Q: What is the target, and where is it bound?

A: It is an ArsR/SmtB family metalloregulator, a transcription factor from Rubrobacter. The site spans helices, two strands and the loop joining those strands. All structures and effects here are predicted, with no binding measurements involved.

Q: Here is the target: MRPMHGTRRTRPAEAGPADAHIAPEIREASELLKVLGDLTRMRLLCALLREGELSVGGLQAALGMSQSAVSHQLRVLRDARLVGFERSGKTVRYSLADDHVRDLLRVVLEHARHD

And the starting antibody Fv: VH: EVQLVESGGGLVQPGGSLRLSCAASGFTLNNNVINWVRQAPGKGLEWVGEILIILDESTTHYAESVKGRFTISRDDSKNSLYLQMNSLKTEDTAVYYCARRQLLLDPSEPSNPDGDPWGQGTTVTVSS VL: DIVMTQTPLSLSVTPGQPASISCKSSQSLLDSDGKTYLNWVLQKPGQSPQRLIYEVSNRASGVPDRFSGSGSGTDFTLKISRVEAEDVGVYYCMQTLKPMTFGQGTKLEIK

Here is the predicted structure of the unmutated complex.
């Protein structure tokens, strides 16, 4: 809704660029998709989609990356709530955060195949 | 050298509060689990709680006997952890230890024979 | 919670003789990484606890080879082949698969 041009007092009221009226969940979705727009992070997420859960060592083997590089990517994905982890003993295992992330990845990959 | 040093113990009345500190040296807190363990006079060891720090994110867990009364927090600027104890009871009287468990980010690596130290303890007495 | 049960709760041993302490857990301590997270801790009189054995049978740094650990699944044993005066104290089994839990402790004395 735009403010009325040419009068007073009144009422209702508007804001700057069109982006200023975007619902919070749309902004969050946009930020999430920016995180997904990286090939290395997509490869990592697909490894988890395929395997269910992996340690850092498992992700290093799947991706051909150093331990520090895997840990950096996991931090970015964790901040975006795309991955979770569980500790048992001294071991930490990583997985996709939930079924929504799993379904999102499946849909994106299916669309990318053009079938 | 990897070390933990507890401090902040003392005498407090029932219903009172006290904050213990666990100062770490020789390692940073990330990728570790730090446990608080207590020992009442003449009794065995009892786990109190833990702070798990993975990807620089803190997660805490507590024994049922202290849940809702005790809180573990961290201060990275001092490389330290705190145990905030509220609503203290006489059965909380104990020596309190912090103990580290180093996490293995690569599970194929062997555990460190001297990587899980205990502190020397700090005494809390809850008495009227 | 994983319940840890130690037997005996007290031992009195003549110097030079062997000692054995049993520990049972309420569930397996074997993790999917192939390691079993059972530890033995000694608390000498007036001291803080110190780790003796980790992952069932590995001695921590500085622990004499007269200490040995064994077991699997839910049943574990600590053995001291020849008890010495410096071995007096309270021995705890401790699991670290989940948040820590301890056995009741076994007090070792020299008679």
């Amino acid at each position: 809704m735009r403010p009325m041009h040419g009068t007073r007092r009144t009422r209702p009221a508007e804001a700057g660029p069109a982006d200023a009226h975007i619902a919070p969940e749309i902004r969050e979705a946009s930020e999430l998709l920016k995180v997904l727009g990286d090939l290395t992070r997509m490869r990592l997420l697909c490894a988890l989609l395929r395997e269910g859960e992996l340690s850092v060592g498992g992700l290093q083997a799947a991706l051909g990356m150093s331990q520090s590089a895997v840990s950096h990517q996991l931090r970015v994905l964790r901040d975006a709530r795309l991955v979770g982890f569980e500790r048992s003993g001294k071991t930490v295992r990583y997985s996709l955060a939930d079924d929504h992330v799993r379904d999102l990845l499946r849909v994106v990959l299916e669309h990318a195949r053009h079938d | 050298e990897v070390q933990l040093v507890e401090s902040g113990g003392g005498l407090v009345q029932p219903g009172g509060s006290l904050r213990l500190s666990c100062a770490a040296s020789g390692f940073t807190l990330n990728n570790n689990v730090i446990n608080w363990v207590r020992q009442a006079p003449g009794k065995g060891l009892e786990w109190v709680g833990e702070i798990l720090i993975i990807l620089d994110e803190s997660t805490t867990h507590y024994a049922e006997s202290v849940k809702g009364r005790f809180t573990i927090s961290r201060d990275d600027s001092k490389n330290s952890l705190y145990l905030q104890m509220n609503s203290l009871k006489t059965e909380d009287t104990a020596v309190y230890y912090c103990a580290r468990r180093q996490l293995l980010l690569d599970p194929s690596e062997p555990s460190n024979p001297d990587g899980d130290p205990w502190g020397q303890g700090t005494t809390v007495t809850v008495s009227s | 919670d994983i319940v840890m049960t130690q037997t005996p709760l007290s031992l009195s041993v003549t110097p030079g003789q062997p000692a054995s302490i049993s520990c049972k857990s309420s569930q397996s301590l074997l993790d999917s990484d192939g390691k079993t997270y059972l530890n033995w801790v000694l608390q000498k009189p007036g001291q803080s606890p110190q780790r003796l054995i980790y992952e069932v049978s590995n001695r921590a740094s500085g622990v004499p080879d007269r200490f040995s650990g064994s077991g699997s699944g839910t049943d574990f044993t600590l053995k001291i082949s020849r008890v010495e005066a410096e071995d007096v104290g309270v021995y705890y089994c401790m699991q670290t698969l989940k948040p820590m839990t301890f056995g009741q402790g076994t007090k070792l004395e020299i008679k």

Numbering each chain sequentially, how do they meet?

A: Heavy-chain CDR-H2 lies against target Arg75, Arg78, Phe85 and Arg87. CDR-H3 and the light chain surround the target's Gly89–Lys90 loop.

Q: The first variant combines heavy-chain leucine 105 to isoleucine with light-chain threonine 96 to serine. The leucine rests against target Val56 and Gln67; the threonine grazes Gly89. Is this a predicted gain of binding?

A: Yes, and it becomes the working design. Ile105 keeps those contacts and adds a backbone hydrogen bond with target Gly57, while Ser96's backbone bonds to Arg87. Either replacement could be improving the fit.

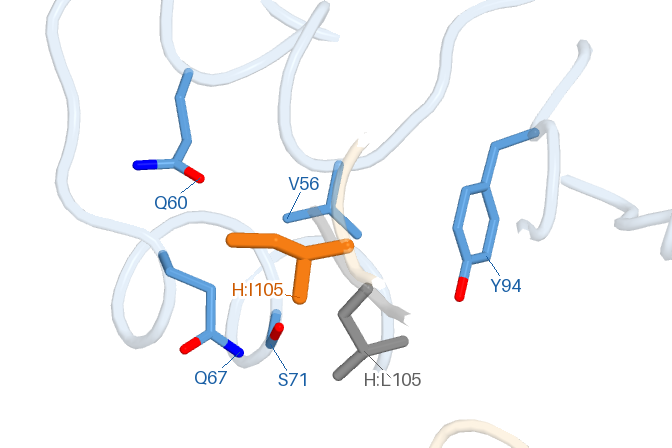
Heavy-chain leucine 105 (gray) to isoleucine (orange), with target residues including Val56 and Gln67 in blue. Only one of the repeated predictions is pictured each time, with dashes for its possible hydrogen bonds; a bond that most other predictions lack is treated as absent in the text.

Q: Light-chain Ser32 hydrogen-bonds to target Arg93. True or false: serine 32 to tryptophan is expected to cost binding.

A: True, a great deal. No reliable pose emerges, so the cause is uncertain, but a large ring may not fit this small polar position.

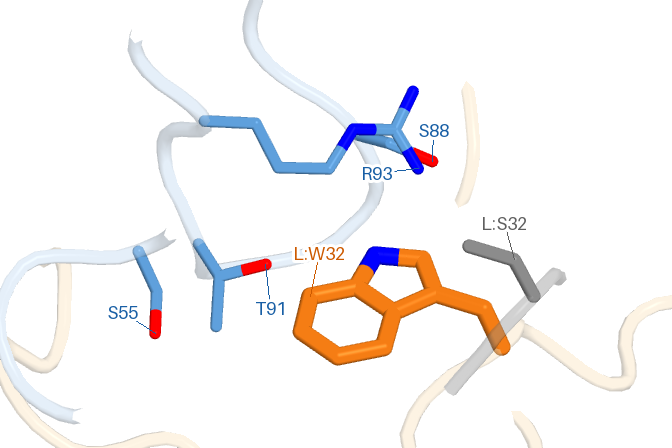
Light-chain serine 32 to tryptophan, near target Thr91 and Arg93.

Q: Heavy-chain Leu103 lies against target Arg87 and Lys90, and heavy-chain Ser111 hydrogen-bonds to Lys90. Should leucine 103 to tryptophan with serine 111 to glycine bind worse than the working design?

A: Yes, far worse in the prediction. The binder cannot be placed with confidence. Crowding by tryptophan or a loop loosened by glycine could be responsible.

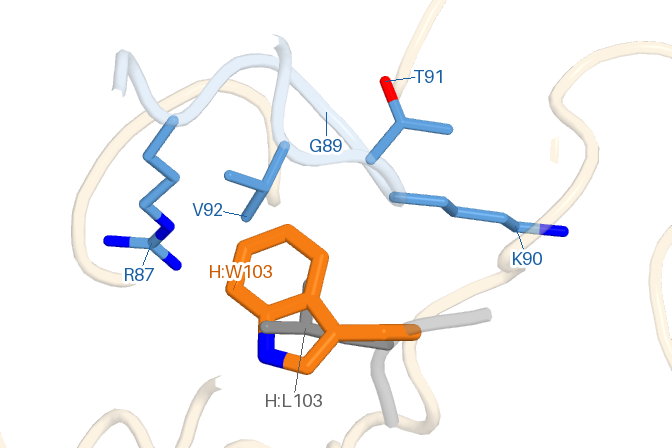
Heavy-chain leucine 103 to tryptophan, near target Arg87, Lys90 and Val92.

Q: Heavy-chain Glu57 forms a salt bridge with target Arg78, and heavy-chain Pro110 brushes Lys90. What's the verdict on glutamate 57 to valine with proline 110 to glutamine?

A: Unfavorable: much weaker predicted binding. With no trustworthy pose, contacts cannot explain it, and neither replacement can be singled out.

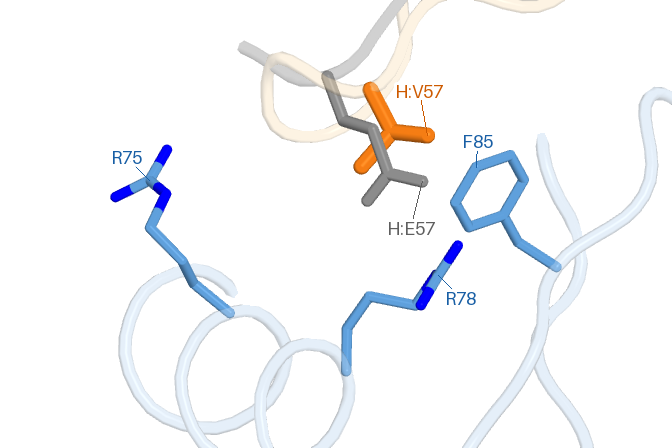
Heavy-chain glutamate 57 to valine, near target Arg75, Arg78 and Phe85.

Q: Heavy-chain Pro107 touches target Thr91, and its backbone bonds to Lys90. Is binding worse or better with proline 107 to glutamine plus heavy-chain glutamate 57 to tryptophan, again replacing Arg78's partner?

A: Far worse, as modelled. Trp57 lies against target Arg78 and Phe85, and Gln107 still touches Thr91. However, heavy-chain Ile54 leaves target Phe85, and heavy-chain Leu55 leaves Leu74 and Arg75. The tryptophan may displace its neighbors, though losing proline could also matter.

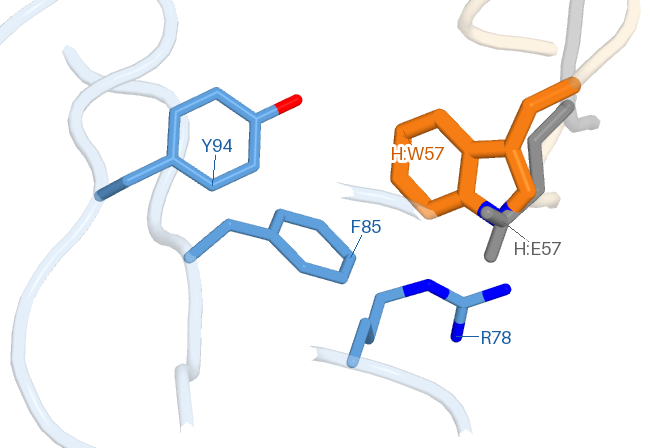
Heavy-chain glutamate 57 to tryptophan, near target Arg78 and Phe85, with the old binder overlaid on the new pose.

Q: Heavy-chain Thr59 grazes target Phe85, and light-chain Glu55 salt-bridges to target Lys90. Should threonine 59 to aspartate with glutamate 55 to alanine count as a gain?

A: No, predicted binding falls sharply. Neither new residue holds a steady contact, and heavy-chain Ile105 loses target Gln67. Removing a partner for Lys90, or putting charge near a hydrophobic ring, may be costly.

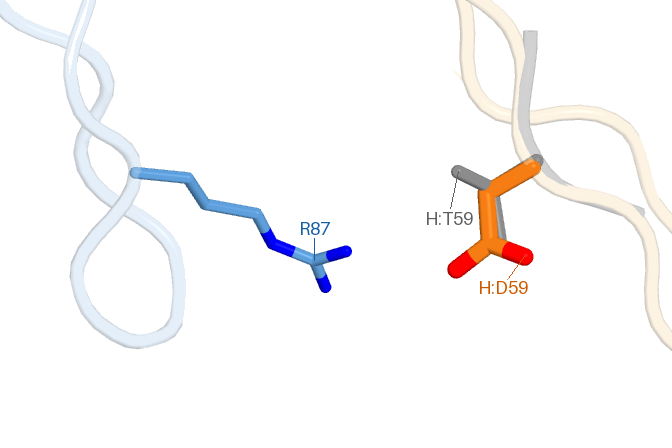
Heavy-chain threonine 59 to aspartate, near target Arg87, with the old binder overlaid on the new pose.

Q: Heavy-chain Pro107 meets target Lys90 and Thr91, while light-chain Lys98 bonds through its backbone to target Arg87. True or false: proline 107 to phenylalanine with lysine 98 to leucine would cost binding.

A: True, the computed loss is large. Phe107 touches target Ser55 instead, and Leu98 makes no lasting contact. Proline's rigid ring may help shape CDR-H3, but the two effects cannot be separated.

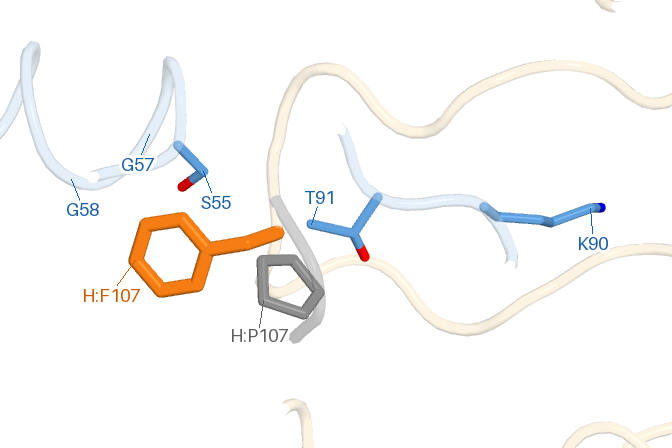
Heavy-chain proline 107 to phenylalanine, near target Ser55, Lys90 and Thr91.

Q: Heavy-chain Arg101 rests against target Lys90, close to Arg87. Should arginine 101 to glutamine bind worse than the working design?

A: No, it is predicted to bind better, and becomes the working design. Gln101 only brushes those residues, while heavy-chain Gln102 gains a backbone hydrogen bond to target Lys90 and heavy-chain Pro107 reaches Ser55. Neutral glutamine probably relieves repulsion between positive charges while keeping the position polar.

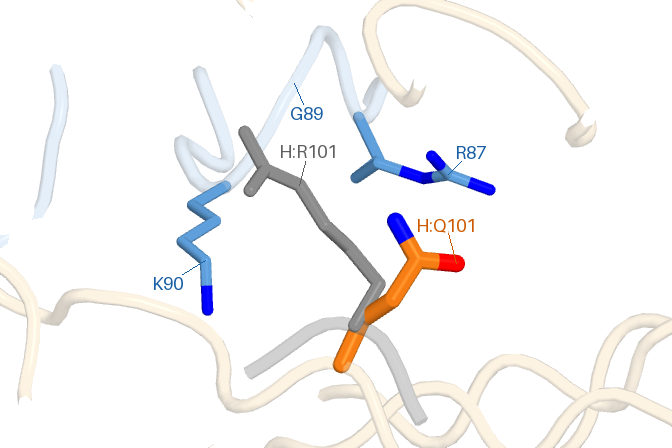
Heavy-chain arginine 101 to glutamine, near target Arg87, Gly89 and Lys90.

Q: Heavy-chain Leu103 now nestles against target Arg87, Lys90 and Val92. What's the verdict on leucine 103 to lysine?

A: Unfavorable: far weaker modelled binding. Lys103 merely grazes Lys90. It likely sacrifices hydrophobic packing while bringing positive charge into an already positive patch.

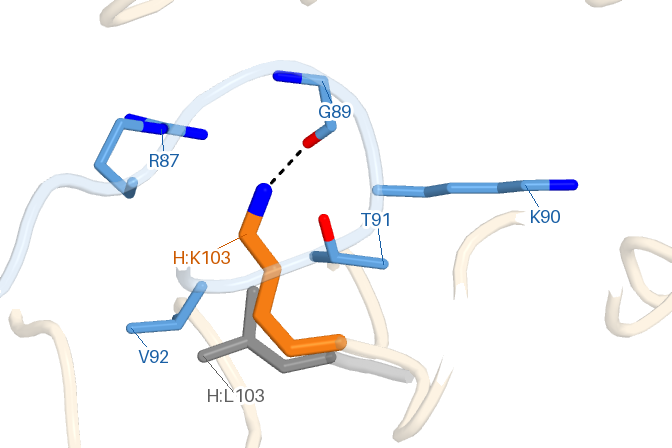
Heavy-chain leucine 103 to lysine, near target Arg87, Lys90 and Val92.

Q: Light-chain Asp31 hydrogen-bonds to target Ser88 and salt-bridges to Arg93; light-chain Lys98 now just skims Arg87. Is binding worse or better with aspartate 31 to tyrosine and lysine 98 to tryptophan?

A: Much worse, by prediction. Tyr31 keeps the Ser88 bond and touches Gly89 but loses the salt bridge, and Trp98 hardly reaches Arg87. Heavy-chain Leu103 also parts from target Arg87 and Val92. Lost charge pairing or added bulk may explain it.

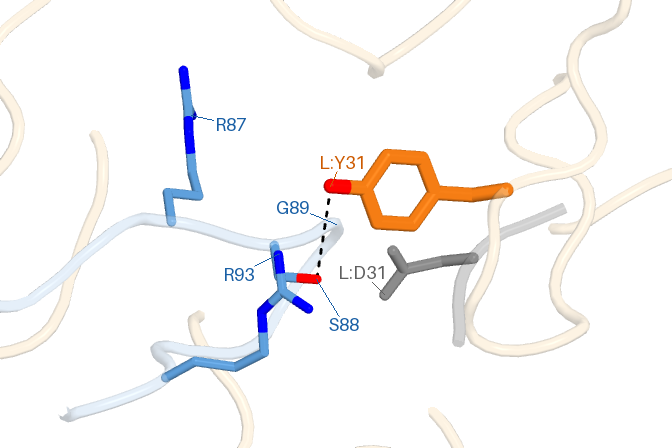
Light-chain aspartate 31 to tyrosine, near target Ser88, Gly89 and Arg93.

Q: Heavy-chain Gln102 bonds through its backbone to target Lys90. Should glutamine 102 to glutamate be considered a gain?

A: No, predicted binding is about the same, so glutamine stays. The bond persists, presumably because it needs no particular side chain, and the new charge forms no salt bridge.

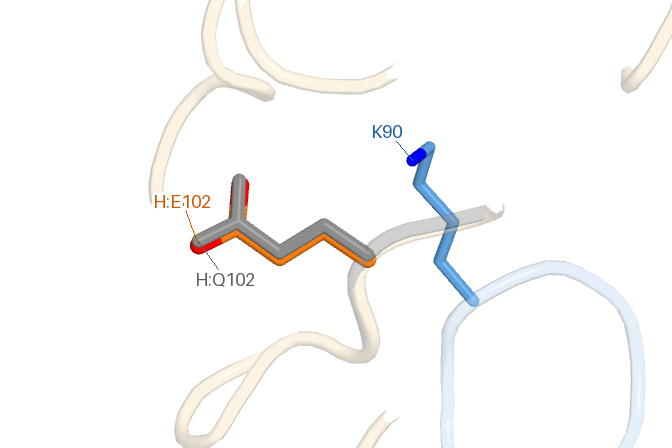
Heavy-chain glutamine 102 to glutamate, near target Lys90.

Q: Heavy-chain Glu57 pairs with target Arg78 and now touches Phe85. True or false: glutamate 57 to serine would cost binding.

A: False; computed binding is about unchanged, and the working design keeps glutamate. Ser57 scarcely contacts Arg78, so the salt bridge appears dispensable here. The earlier losses with valine and tryptophan may therefore reflect their shape, their hydrophobicity or the accompanying proline replacements.

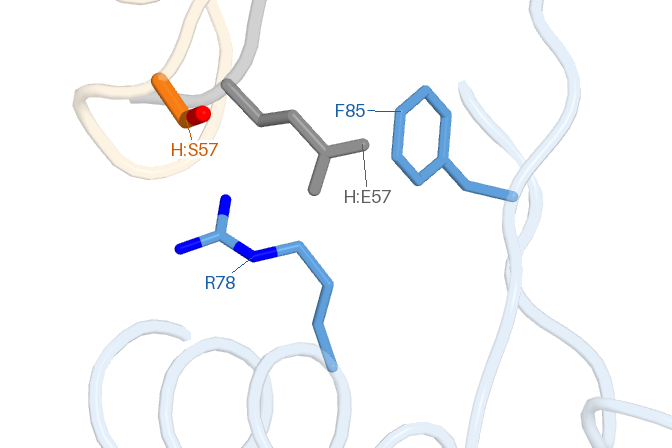
Heavy-chain glutamate 57 to serine, near target Arg78 and Phe85.

Q: Light-chain Asp33 hydrogen-bonds to target Thr91. Should aspartate 33 to histidine bind worse than the working design?

A: Yes, weaker binding is expected. His33 gives up that bond and leans on target Arg93, while heavy-chain Gln102 loses its bond to Lys90. A short, negative hydrogen-bond acceptor probably suits this basic edge better.

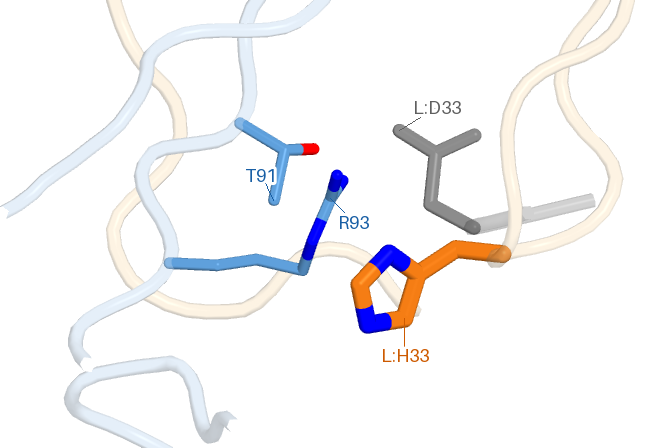
Light-chain aspartate 33 to histidine, near target Thr91 and Arg93.

Q: Heavy-chain Ser111 now only brushes target Lys90. What's the verdict on serine 111 to arginine?

A: Indifferent: no real predicted change, so serine stays. Arg111 also makes only glancing contact, and other contacts come and go. The position may be peripheral enough for its charge to point away.

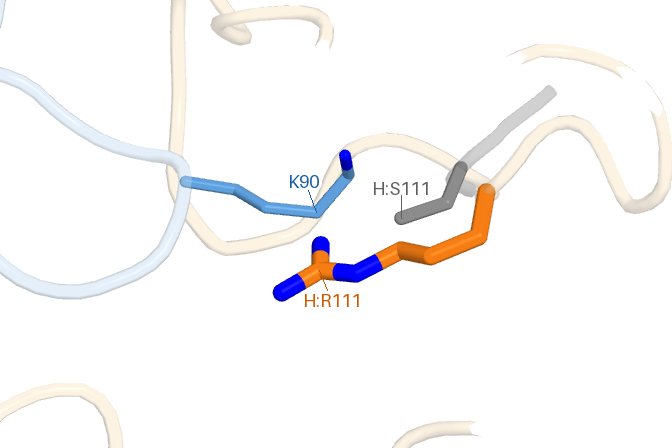
Heavy-chain serine 111 to arginine, near target Lys90.

Q: Which design is best overall?

A: The one combining heavy-chain leucine 105 to isoleucine and arginine 101 to glutamine with light-chain threonine 96 to serine. It is predicted to bind far better than the start, with a confidently modelled interface.

Its sequence is: VH: EVQLVESGGGLVQPGGSLRLSCAASGFTLNNNVINWVRQAPGKGLEWVGEILIILDESTTHYAESVKGRFTISRDDSKNSLYLQMNSLKTEDTAVYYCARQQLLIDPSEPSNPDGDPWGQGTTVTVSS VL: DIVMTQTPLSLSVTPGQPASISCKSSQSLLDSDGKTYLNWVLQKPGQSPQRLIYEVSNRASGVPDRFSGSGSGTDFTLKISRVEAEDVGVYYCMQSLKPMTFGQGTKLEIK

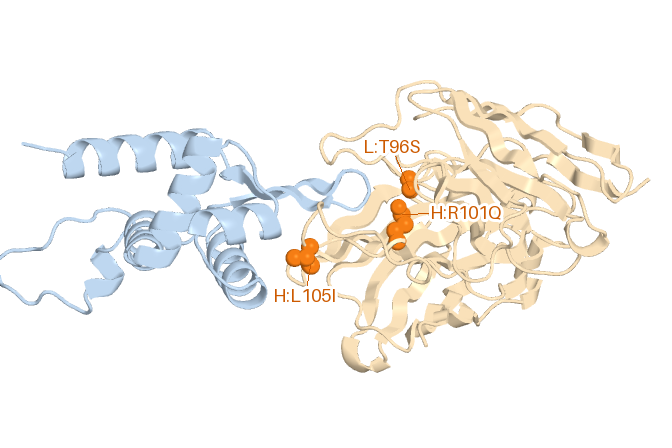
The final complex, with the target pale blue, the binder pale orange and side chains differing from the start as orange spheres.

Q: What does this target want from a binder?

A: The predictions favor hydrophobic packing bordered by acidic and small polar residues. Heavy-chain Ile54 and Leu55 cover target Phe85 and Tyr94. Heavy-chain Leu103, Leu104 and Ile105 supply aliphatic packing and backbone hydrogen bonds around target Lys90, Val92, Val56 and Gly57. Heavy-chain Glu50, Asp56 and Asp116 pair with target Arg87, Arg75 and Lys90 respectively, though no variant tests them. Light-chain Asp31, Ser32 and Asp33 offer short polar side chains to target Ser88, Arg93 and Thr91.

On the heavy chain, the predictions favor neutral glutamine at 101 and tolerate Ser57, Glu102 and Arg111. They disfavor positive charge at heavy-chain 101 and 103, and rings at light-chain 32 and 33. Less certainly, since those replacements come in pairs, they argue against bulky aromatics at heavy-chain 57 and 103 or light-chain 31, and against giving up the CDR-H3 prolines or light-chain Glu55.